Substitutions in a minibinder against a Lactobacillaceae transposase-domain protein

The target was a transposase IS116/IS110/IS902 C-terminal domain-containing protein from Lactobacillaceae, possibly represented here by a single domain. Its site was a mostly helical surface, engaged by a 63-residue minibinder with three helices.

Target sequence: MESYNKEIAYIQSKLIKTAVGLDDFKVISSIPGAGQLNSALLLGFTGDIARFDNYKQLNAFLGLDLNRYQSGKYIKGDTINRRGSSQGRAVETDMIRSMLRNQGKIQNHLIDYYYKLKKPPFNKHDKVALIACANHLNRTIINLVHTHQLYNYSKAIH

Starting binder: MTEKAKELKEEIKYYYNLLKKVGKELGITAEEVIPGPPTSEEVYEYYKKIFNYIIEYFEEMLK

Folding the sequences together gives this model.
């Protein structure tokens, strides 16, 4: 098991090194707490993010449409599509958790939004708050990718 | 997207689904799949396939 961990760490390092040449990697990883590995994985699982016209299309691709998720409007076909896109959703959930774990060291609008949703009057359950934050993360990513900008807290979408 | 890029995306999807299936059998939720230390040689091989295919995909996009 120790040799497997070393081999995986080596491959992950190579993955990040290769991703550094991609503009979308630079944009995504500029979000505090996103992390280099998760940014590379998200890009690997989603592909060319610029192909989405708006954040709602990326949300749909990842199965993160909060209204659909909460309303119970999931159709059998949507369940099948989620199999194909669930890897990106898993990575984004981990990104949000990582941001929250590092909240004493970093600042971003997604951490702010998570706590807004956890407090009165919203009082959202944790999984709902995480999905909402992932939804908001996609809004941020699409905006930054389309405008070719690095993350800036004062400009972040509230 | 090139035909090779499309093929690489399908390989990534295929091995991720195998990994998710193994994780489900071991009680690991889909939201915890990556990156964990590999728990078996089978899981290690799936991680290796996924990561190497993503690297190839990035190399294709960088052309």
């Amino acid at each position: 098991m120790e040799s497997y961990n070393k081999e995986i760490a080596y491959i992950q390092s190579k993955l990040i090194k290769t991703a550094v040449g991609l503009d979308d990697f630079k944009v995504i990883s500029s979000i505090p707490g996103a992390g280099q590995l998760n940014s590379a994985l998200l890009l690997g699982f989603t592909g060319d993010i610029a192909r989405f016209d708006n954040y709602k299309q990326l949300n749909a691709f990842l199965g993160l449409d909060l209204n659909r998720y909460q309303s119970g409007k999931y159709i059998k076909g949507d369940t099948i599509n989620r199999r194909g896109s669930s890897q990106g959703r898993a990575v984004e959930t981990d990104m949000i958790r990582s941001m929250l774990r590092n909240q004493g060291k970093i600042q971003n609008h997604l951490i702010d939004y998570y706590y807004k949703l956890k407090k009165p009057p919203f009082n959202k359950h944790d999984k709902v708050a995480l999905i909402a934050c992932a939804n908001h993360l996609n809004r941020t990513i699409i905006n930054l990718v389309h405008t070719h900008q690095l993350y800036n807290y004062s400009k972040a979408i509230h | 997207m090139t035909e090779k890029a499309k093929e690489l995306k399908e390989e990534i999807k295929y091995y991720y689904n195998l990994l998710k299936k193994v994780g489900k059998e071991l009680g690991i939720t889909a939201e915890e799949v990556i990156p964990g230390p590999p728990t078996s040689e089978e899981v290690y091989e799936y991680y290796k396939k996924i990561f190497n295919y993503i690297i190839e995909y990035f190399e294709e996009m960088l052309k």

In the starting complex, binder helix 3 ran along target Y4, I8, I11 and L15 and placed its F58 in a largely nonpolar pocket that included target A19, L22, A40 and L43. Helices 1 and 2 both met target F45, and helix 1 also reached target S86 and Q87.

All structures and binding effects described here were computed, and none was measured. Each step made substitutions in the template, meaning the best binder up to that point.

1. L62Q, near the end of helix 3, left predicted binding about the same. The leucine had rested against target G21 and L22. Glutamine kept those contacts and added a hydrogen bond to the backbone of target T18, suggesting a rim position that accepted a polar group without rewarding it. The starting design remained the template.

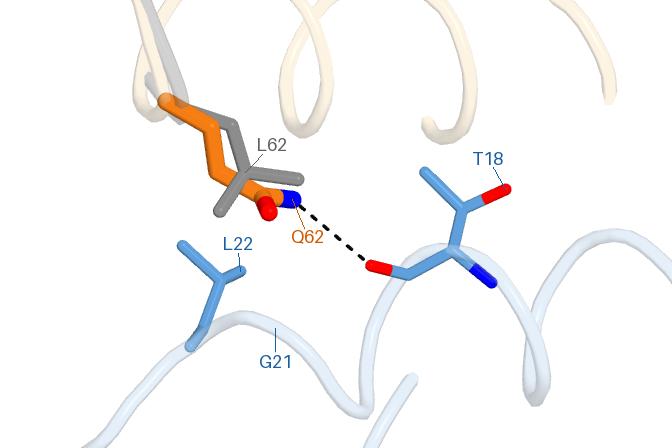
L62Q beside target T18, G21 and L22, with the old side chain in gray, the new one in orange and target residues in blue. Throughout, dashed lines are the polar contacts of just the one model drawn; the discussion ignores those that don't recur across predictions.

2. K20Q, in helix 1, gave neither a better nor a poorer predicted binder. Glutamine took over the lysine's hydrogen bond to target S86, which binder Y16 now also touched. The positive charge appeared dispensable, as might be expected opposite a neutral serine, and the substitution was not kept.

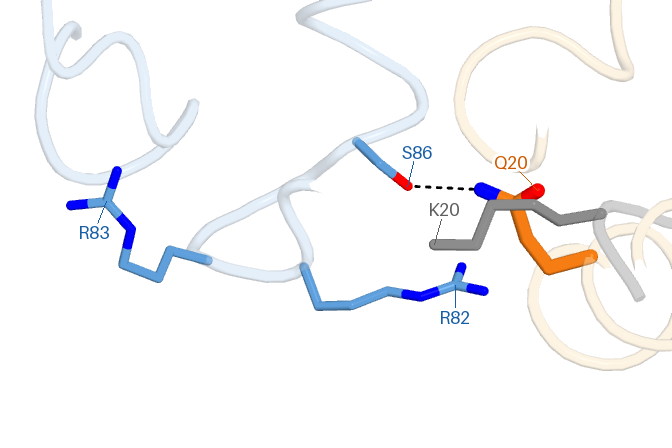
K20Q near target R82, R83 and S86.

3. With Y16N, also in helix 1, the design was an equally good predicted binder. The tyrosine had lain against target Q87, and asparagine touched both Q87 and F45. Binder A30, E31 and I34 gained contacts with target S86, A90 and Q87, respectively, while binder K20 lost its hydrogen bond to S86. These shifts may have offset one another, and Y16 stayed.

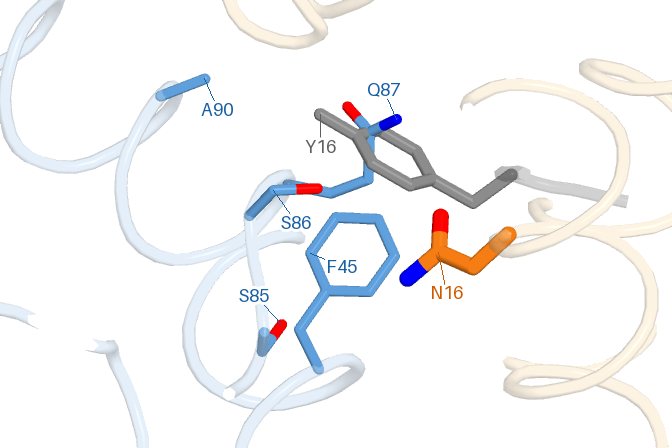
Y16N with target F45, S86, Q87 and A90.

4. P38V, in the loop before helix 3, produced a better predicted binder. Proline had touched target I8, whereas valine reached N5 as well. Elsewhere, binder F51 gained contact with target L15, and binder Y16 with target S86. Valine offers a branched nonpolar side chain and frees the backbone from proline's ring, either of which could have helped the loop settle against the target's first helix. This variant became the template.

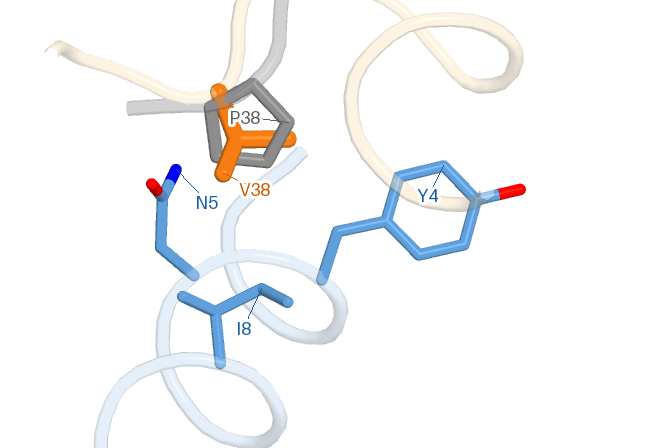
P38V beside target Y4, N5 and I8.

5. The combination P35K/I50F/Y57F was a better predicted binder than that template. In helix 2, position 35 exchanged proline's contact with target L41 for a salt bridge to target D94. In helix 3, F50 covered target L41 as well as the F45 that isoleucine had touched, and F57 lay over target G44 in addition to the tyrosine's G47. Glycines leave room for a flat ring to approach the backbone. Binder V38 gained a backbone hydrogen bond to target N5, although binder K9 and K20 lost theirs to target G44 and S86. The charge pair and the wider aromatic coverage were both plausible contributors, but no substitution was tested alone. All three were carried forward.

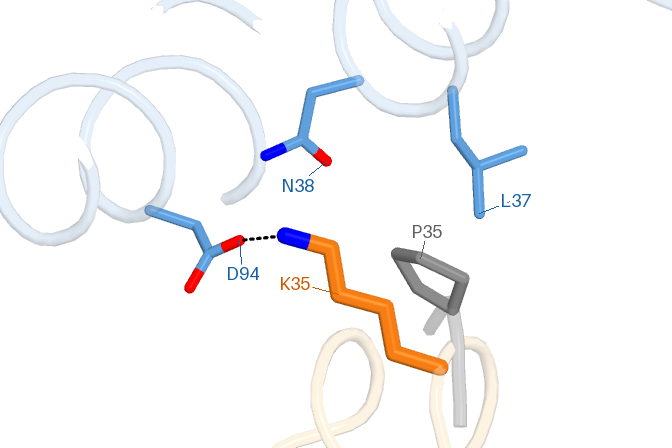
P35K near target L37, N38 and D94, with the old binder superimposed on the new pose.

6. M61V, late in helix 3, made a poorer predicted binder. Methionine had stretched across target loop residues L22, G47 and D48, while valine only grazed L22. The short, branched side chain probably lacked the reach to span these loops, so the template kept its methionine.

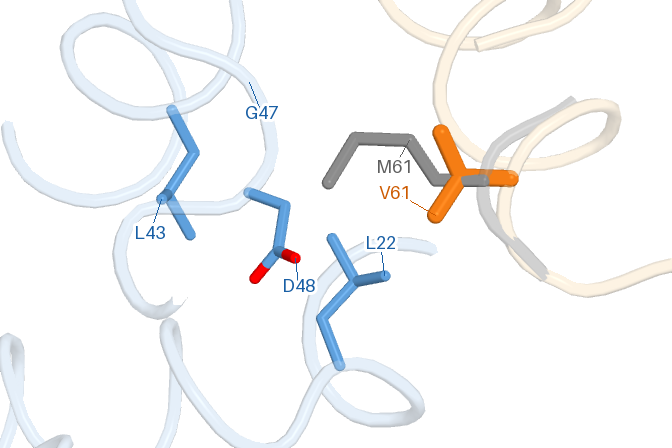
M61V with target L22, L43, G47 and D48.

7. L62K made no appreciable difference to predicted binding. Lysine preserved the leucine's contacts with target G21 and L22, leaned on target T18 and hydrogen-bonded to its backbone. Binder F58 and E59 also met T18. As with glutamine, the extra interactions at this edge seemed to be worth little, and leucine was retained.

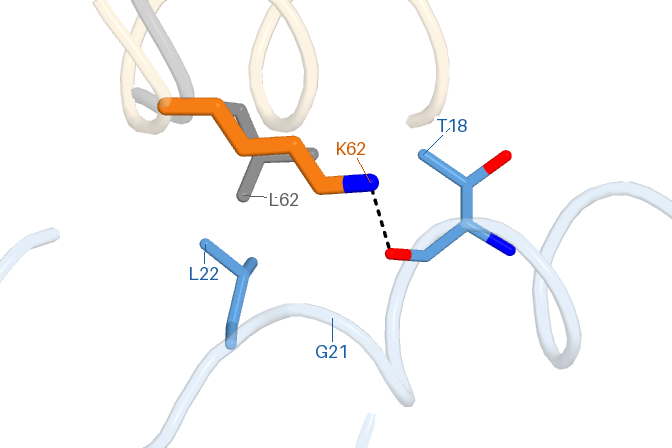
L62K beside target T18, G21 and L22.

8. Adding a hydroxyl in helix 3 through F58Y yielded a poorer predicted binder. Phenylalanine had sat among target L15, A19, L22, A40, L43 and G44. Tyrosine kept most of these, traded G44 for T18 and hydrogen-bonded to the A40 backbone. The likely explanation was that this bond did not repay the cost of taking a hydroxyl out of water and fitting it into a nonpolar pocket. The substitution was dropped.

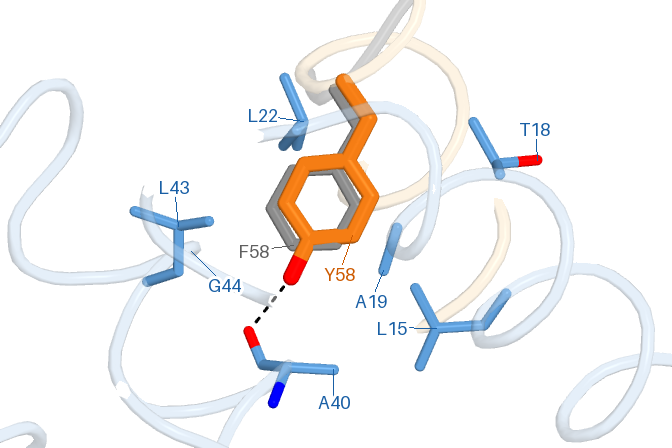
F58Y among target L15, T18, A19, L22, A40, L43 and G44.

9. The N17H variant, altered in helix 1, was about as good a predicted binder as the template. Asparagine had hydrogen-bonded to target Q87, and histidine found no lasting partner. That bond apparently contributed little, as is common where water can serve equally well. The template was unchanged.

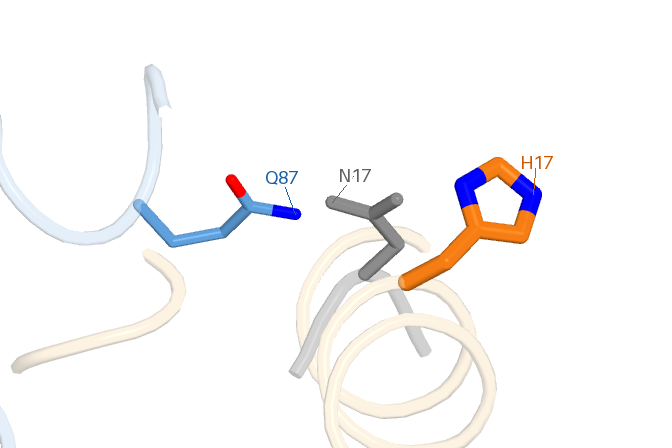
N17H near target Q87.

10. Reversing a charge with E3K left predicted binding where it was. Neither side chain, at the beginning of helix 1, made persistent contact with the target, which probably accounted for the indifference. E3 stayed.

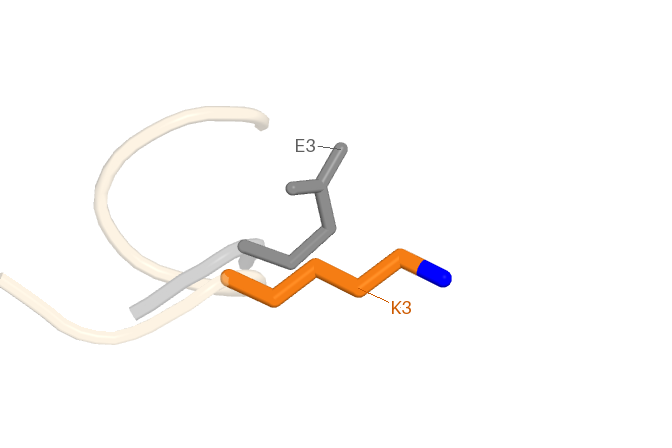
E3K, with no target residue close enough to be drawn.

11. V38I/I55F/F58H was a far poorer predicted binder. In the loop, isoleucine reproduced the valine's contacts, and in helix 3, F55 added target T18 to the K14 and L15 already touched by I55. H58 hydrogen-bonded to the backbone of target A40 but lost the phenylalanine's contacts with A19, L43 and G44. A smaller, more polar ring in that pocket was the natural suspect, although its effect could not be separated from the others, particularly the added bulk at binder position 55. None was adopted.

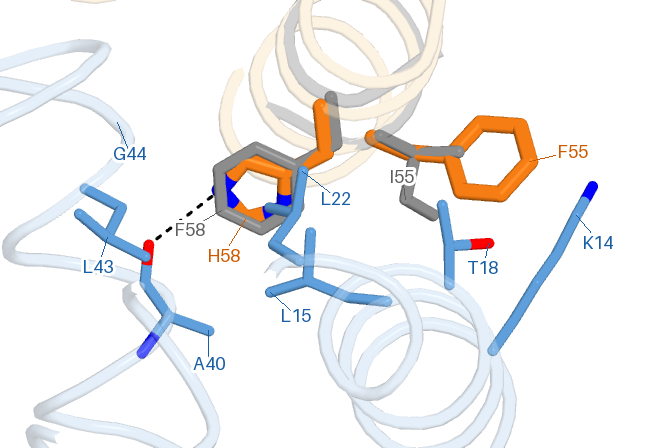
F58H and I55F with target K14, L15, T18, L22, A40, L43 and G44.

12. A poorer predicted binder came from E31R/V38F/T39I. In helix 2, glutamate had lain against target A90 and D94, and arginine formed a salt bridge with D94. In the loop, however, F38 lost the valine's hold on target Y4, N5 and I8, including the backbone hydrogen bond. I39 reached target Y4 and I8, where threonine had merely brushed M1. The large ring may have displaced the loop at a cost that the new contacts could not cover, and the set was discarded.

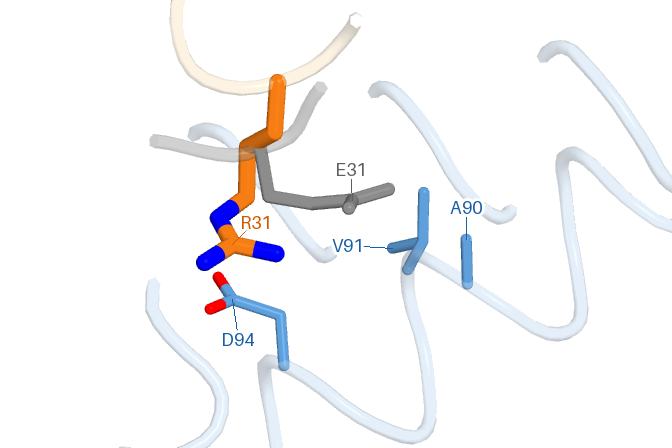
E31R near target A90, V91 and D94.

13. E31H gave a comparable predicted binder. Histidine hydrogen-bonded to target N38 and D94 and touched V91 in place of A90, while binder M61 lost contact with target G47. Replacing an acid beside an aspartate looked chemically sensible, but the new bonds brought no evident net gain, and glutamate remained.

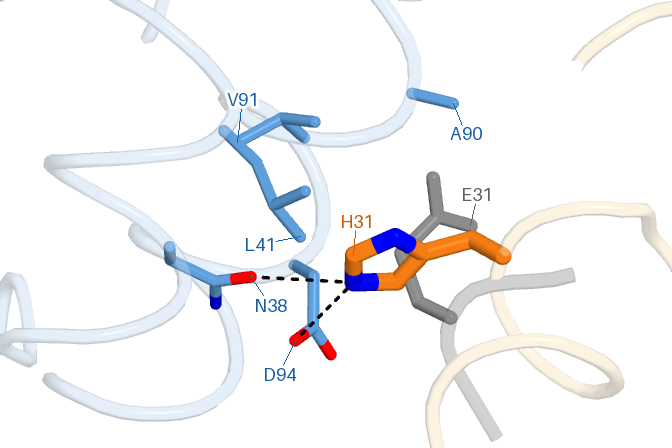
E31H with target N38, L41, A90, V91 and D94.

14. Together, K13D/Y16V/F58Y made the design a poorer predicted binder. In helix 1, position 13 went from skimming target Q87 to skimming R83 and G84, and V16 kept the tyrosine's contacts with target F45 and Q87. Y58 hydrogen-bonded to the backbones of target A40 and G44. Since F58Y had been unfavorable alone, it could have explained this result too, though the helix 1 substitutions may have contributed. The template stood.

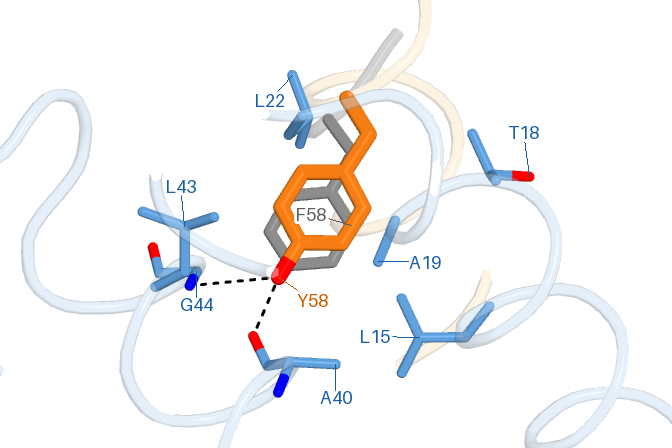
F58Y surrounded by target L15, T18, A19, L22, A40, L43 and G44.

15. K9Y, in helix 1, also resulted in a poorer predicted binder. Lysine had hydrogen-bonded to the backbone of target F45 while sitting near the like charge of target R51. Tyrosine kept the bond, removed that charge pairing and rested on F45, so the local contacts did not explain the decline. Farther away, binder E31, V38 and M61 lost contact with target D94, I8 and G47, respectively, hinting that the ring had shifted the binder's seating. Lysine was kept.

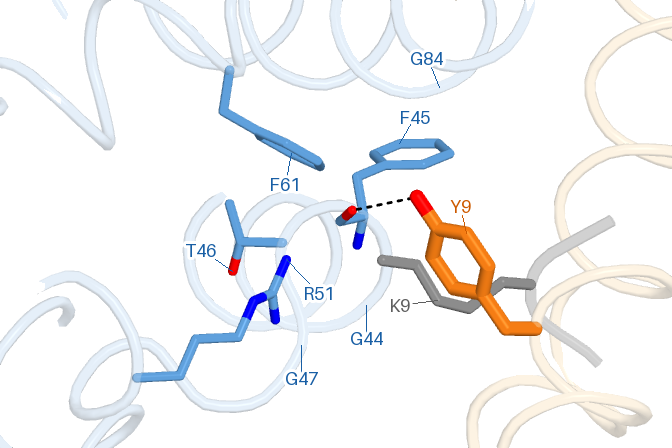
K9Y near target G44, F45, T46, G47 and R51.

16. With Y16F/F51Y/M61F, the predicted binder was poorer than the template. F16 touched the same target residues as the tyrosine had. In helix 3, Y51 retained target I8, I11 and Q12, added L15 and L41, and hydrogen-bonded to Q12, while F61 kept target G47 and D48 but lost L22. Binder V38 also lost its backbone bond to target N5 and its contact with I8. Those losses, or the burial of a hydroxyl, could have been responsible, but no single substitution could be blamed. All were set aside.

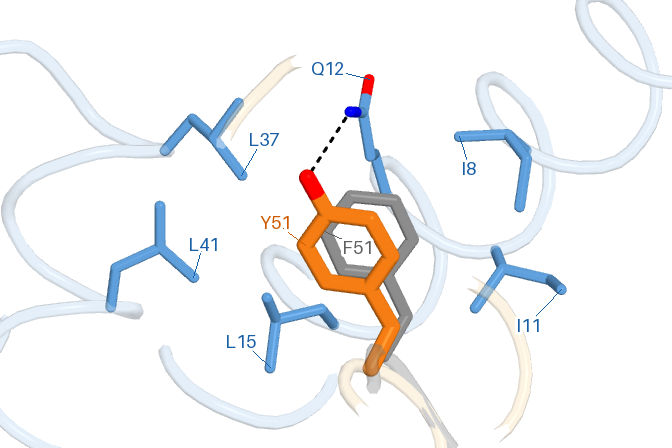
F51Y among target I8, I11, Q12, L15, L37 and L41.

17. Y47K, in helix 3, gave a better predicted binder. Lysine lay against target I8 as tyrosine had, presumably through the hydrocarbon part of its side chain, which would leave its charged tip free to meet water. Binder F51 gained contact with target L15, but that had also happened in unchanged and poorer variants, so the contacts did not account for the improvement. K47 entered the template.

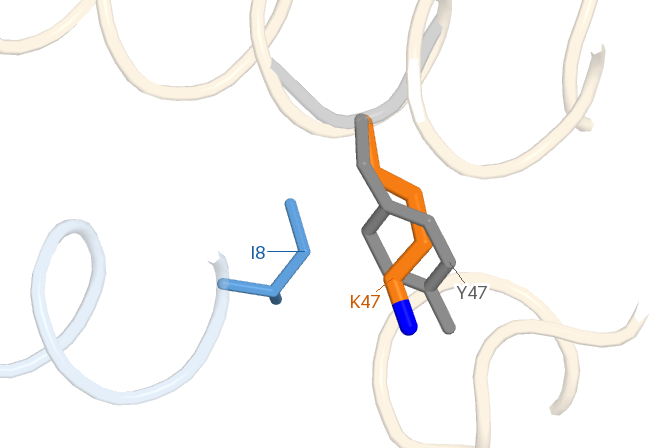
Y47K beside target I8.

18. V38I on its own was an equivalent predicted binder. Isoleucine matched the valine's contacts with target Y4, N5 and I8 and preserved the backbone hydrogen bond to N5. Either branched aliphatic side chain seemed to suit the loop, which pointed toward I55F, F58H or both as the source of the large decline in step 11. Valine stayed.

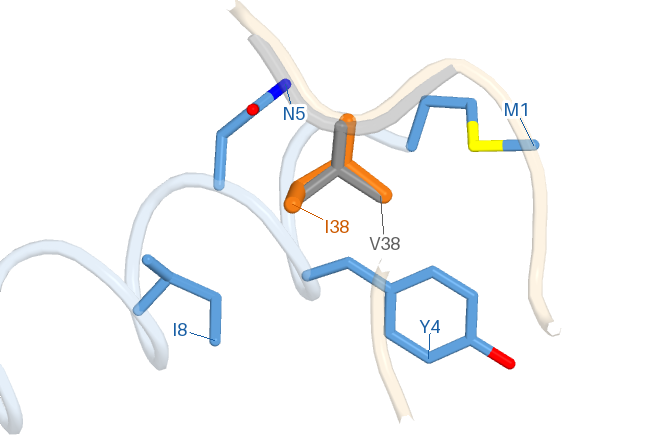
V38I with target M1, Y4, N5 and I8.

The best design overall was the template from step 17, carrying P35K/P38V/Y47K/I50F/Y57F. It was a far better predicted binder than the starting design, and its interface was modelled with confidence.

Final binder: MTEKAKELKEEIKYYYNLLKKVGKELGITAEEVIKGPVTSEEVYEYKKKFFNYIIEFFEEMLK

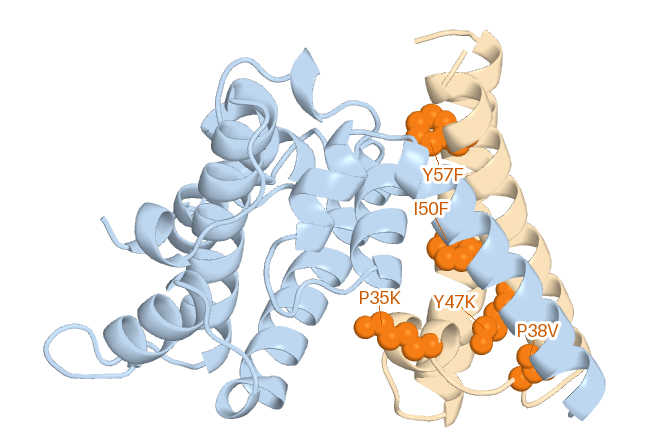
The whole final complex, with the target in pale blue, the binder in pale orange and the side chains that differ from the start as orange spheres.

Against this target, the predictions favored a largely nonpolar face on binder helix 3, with Y44, F51, I54 and I55 along the target's first helix, phenylalanine at 58 in the pocket, and a long, flexible methionine at 61 spanning target L22, G47 and D48. They preferred valine or isoleucine at binder position 38 and lysine over tyrosine at 47. As a group, they also favored binder K35 opposite target D94 and phenylalanines at 50 and 57 over the target surface from L41 to G47.

Binder positions 3, 16, 17, 20, 31 and 62 tolerated the single substitutions tried there. The predictions argued against tyrosine at 9 or 58 and valine at 61, and less directly against histidine at 58 or phenylalanine at 38, which appeared only in combinations. Extra side-chain hydrogen bonds repeatedly failed to improve predicted binding, and keeping the nonpolar fit of the pocket and loop appeared to matter more.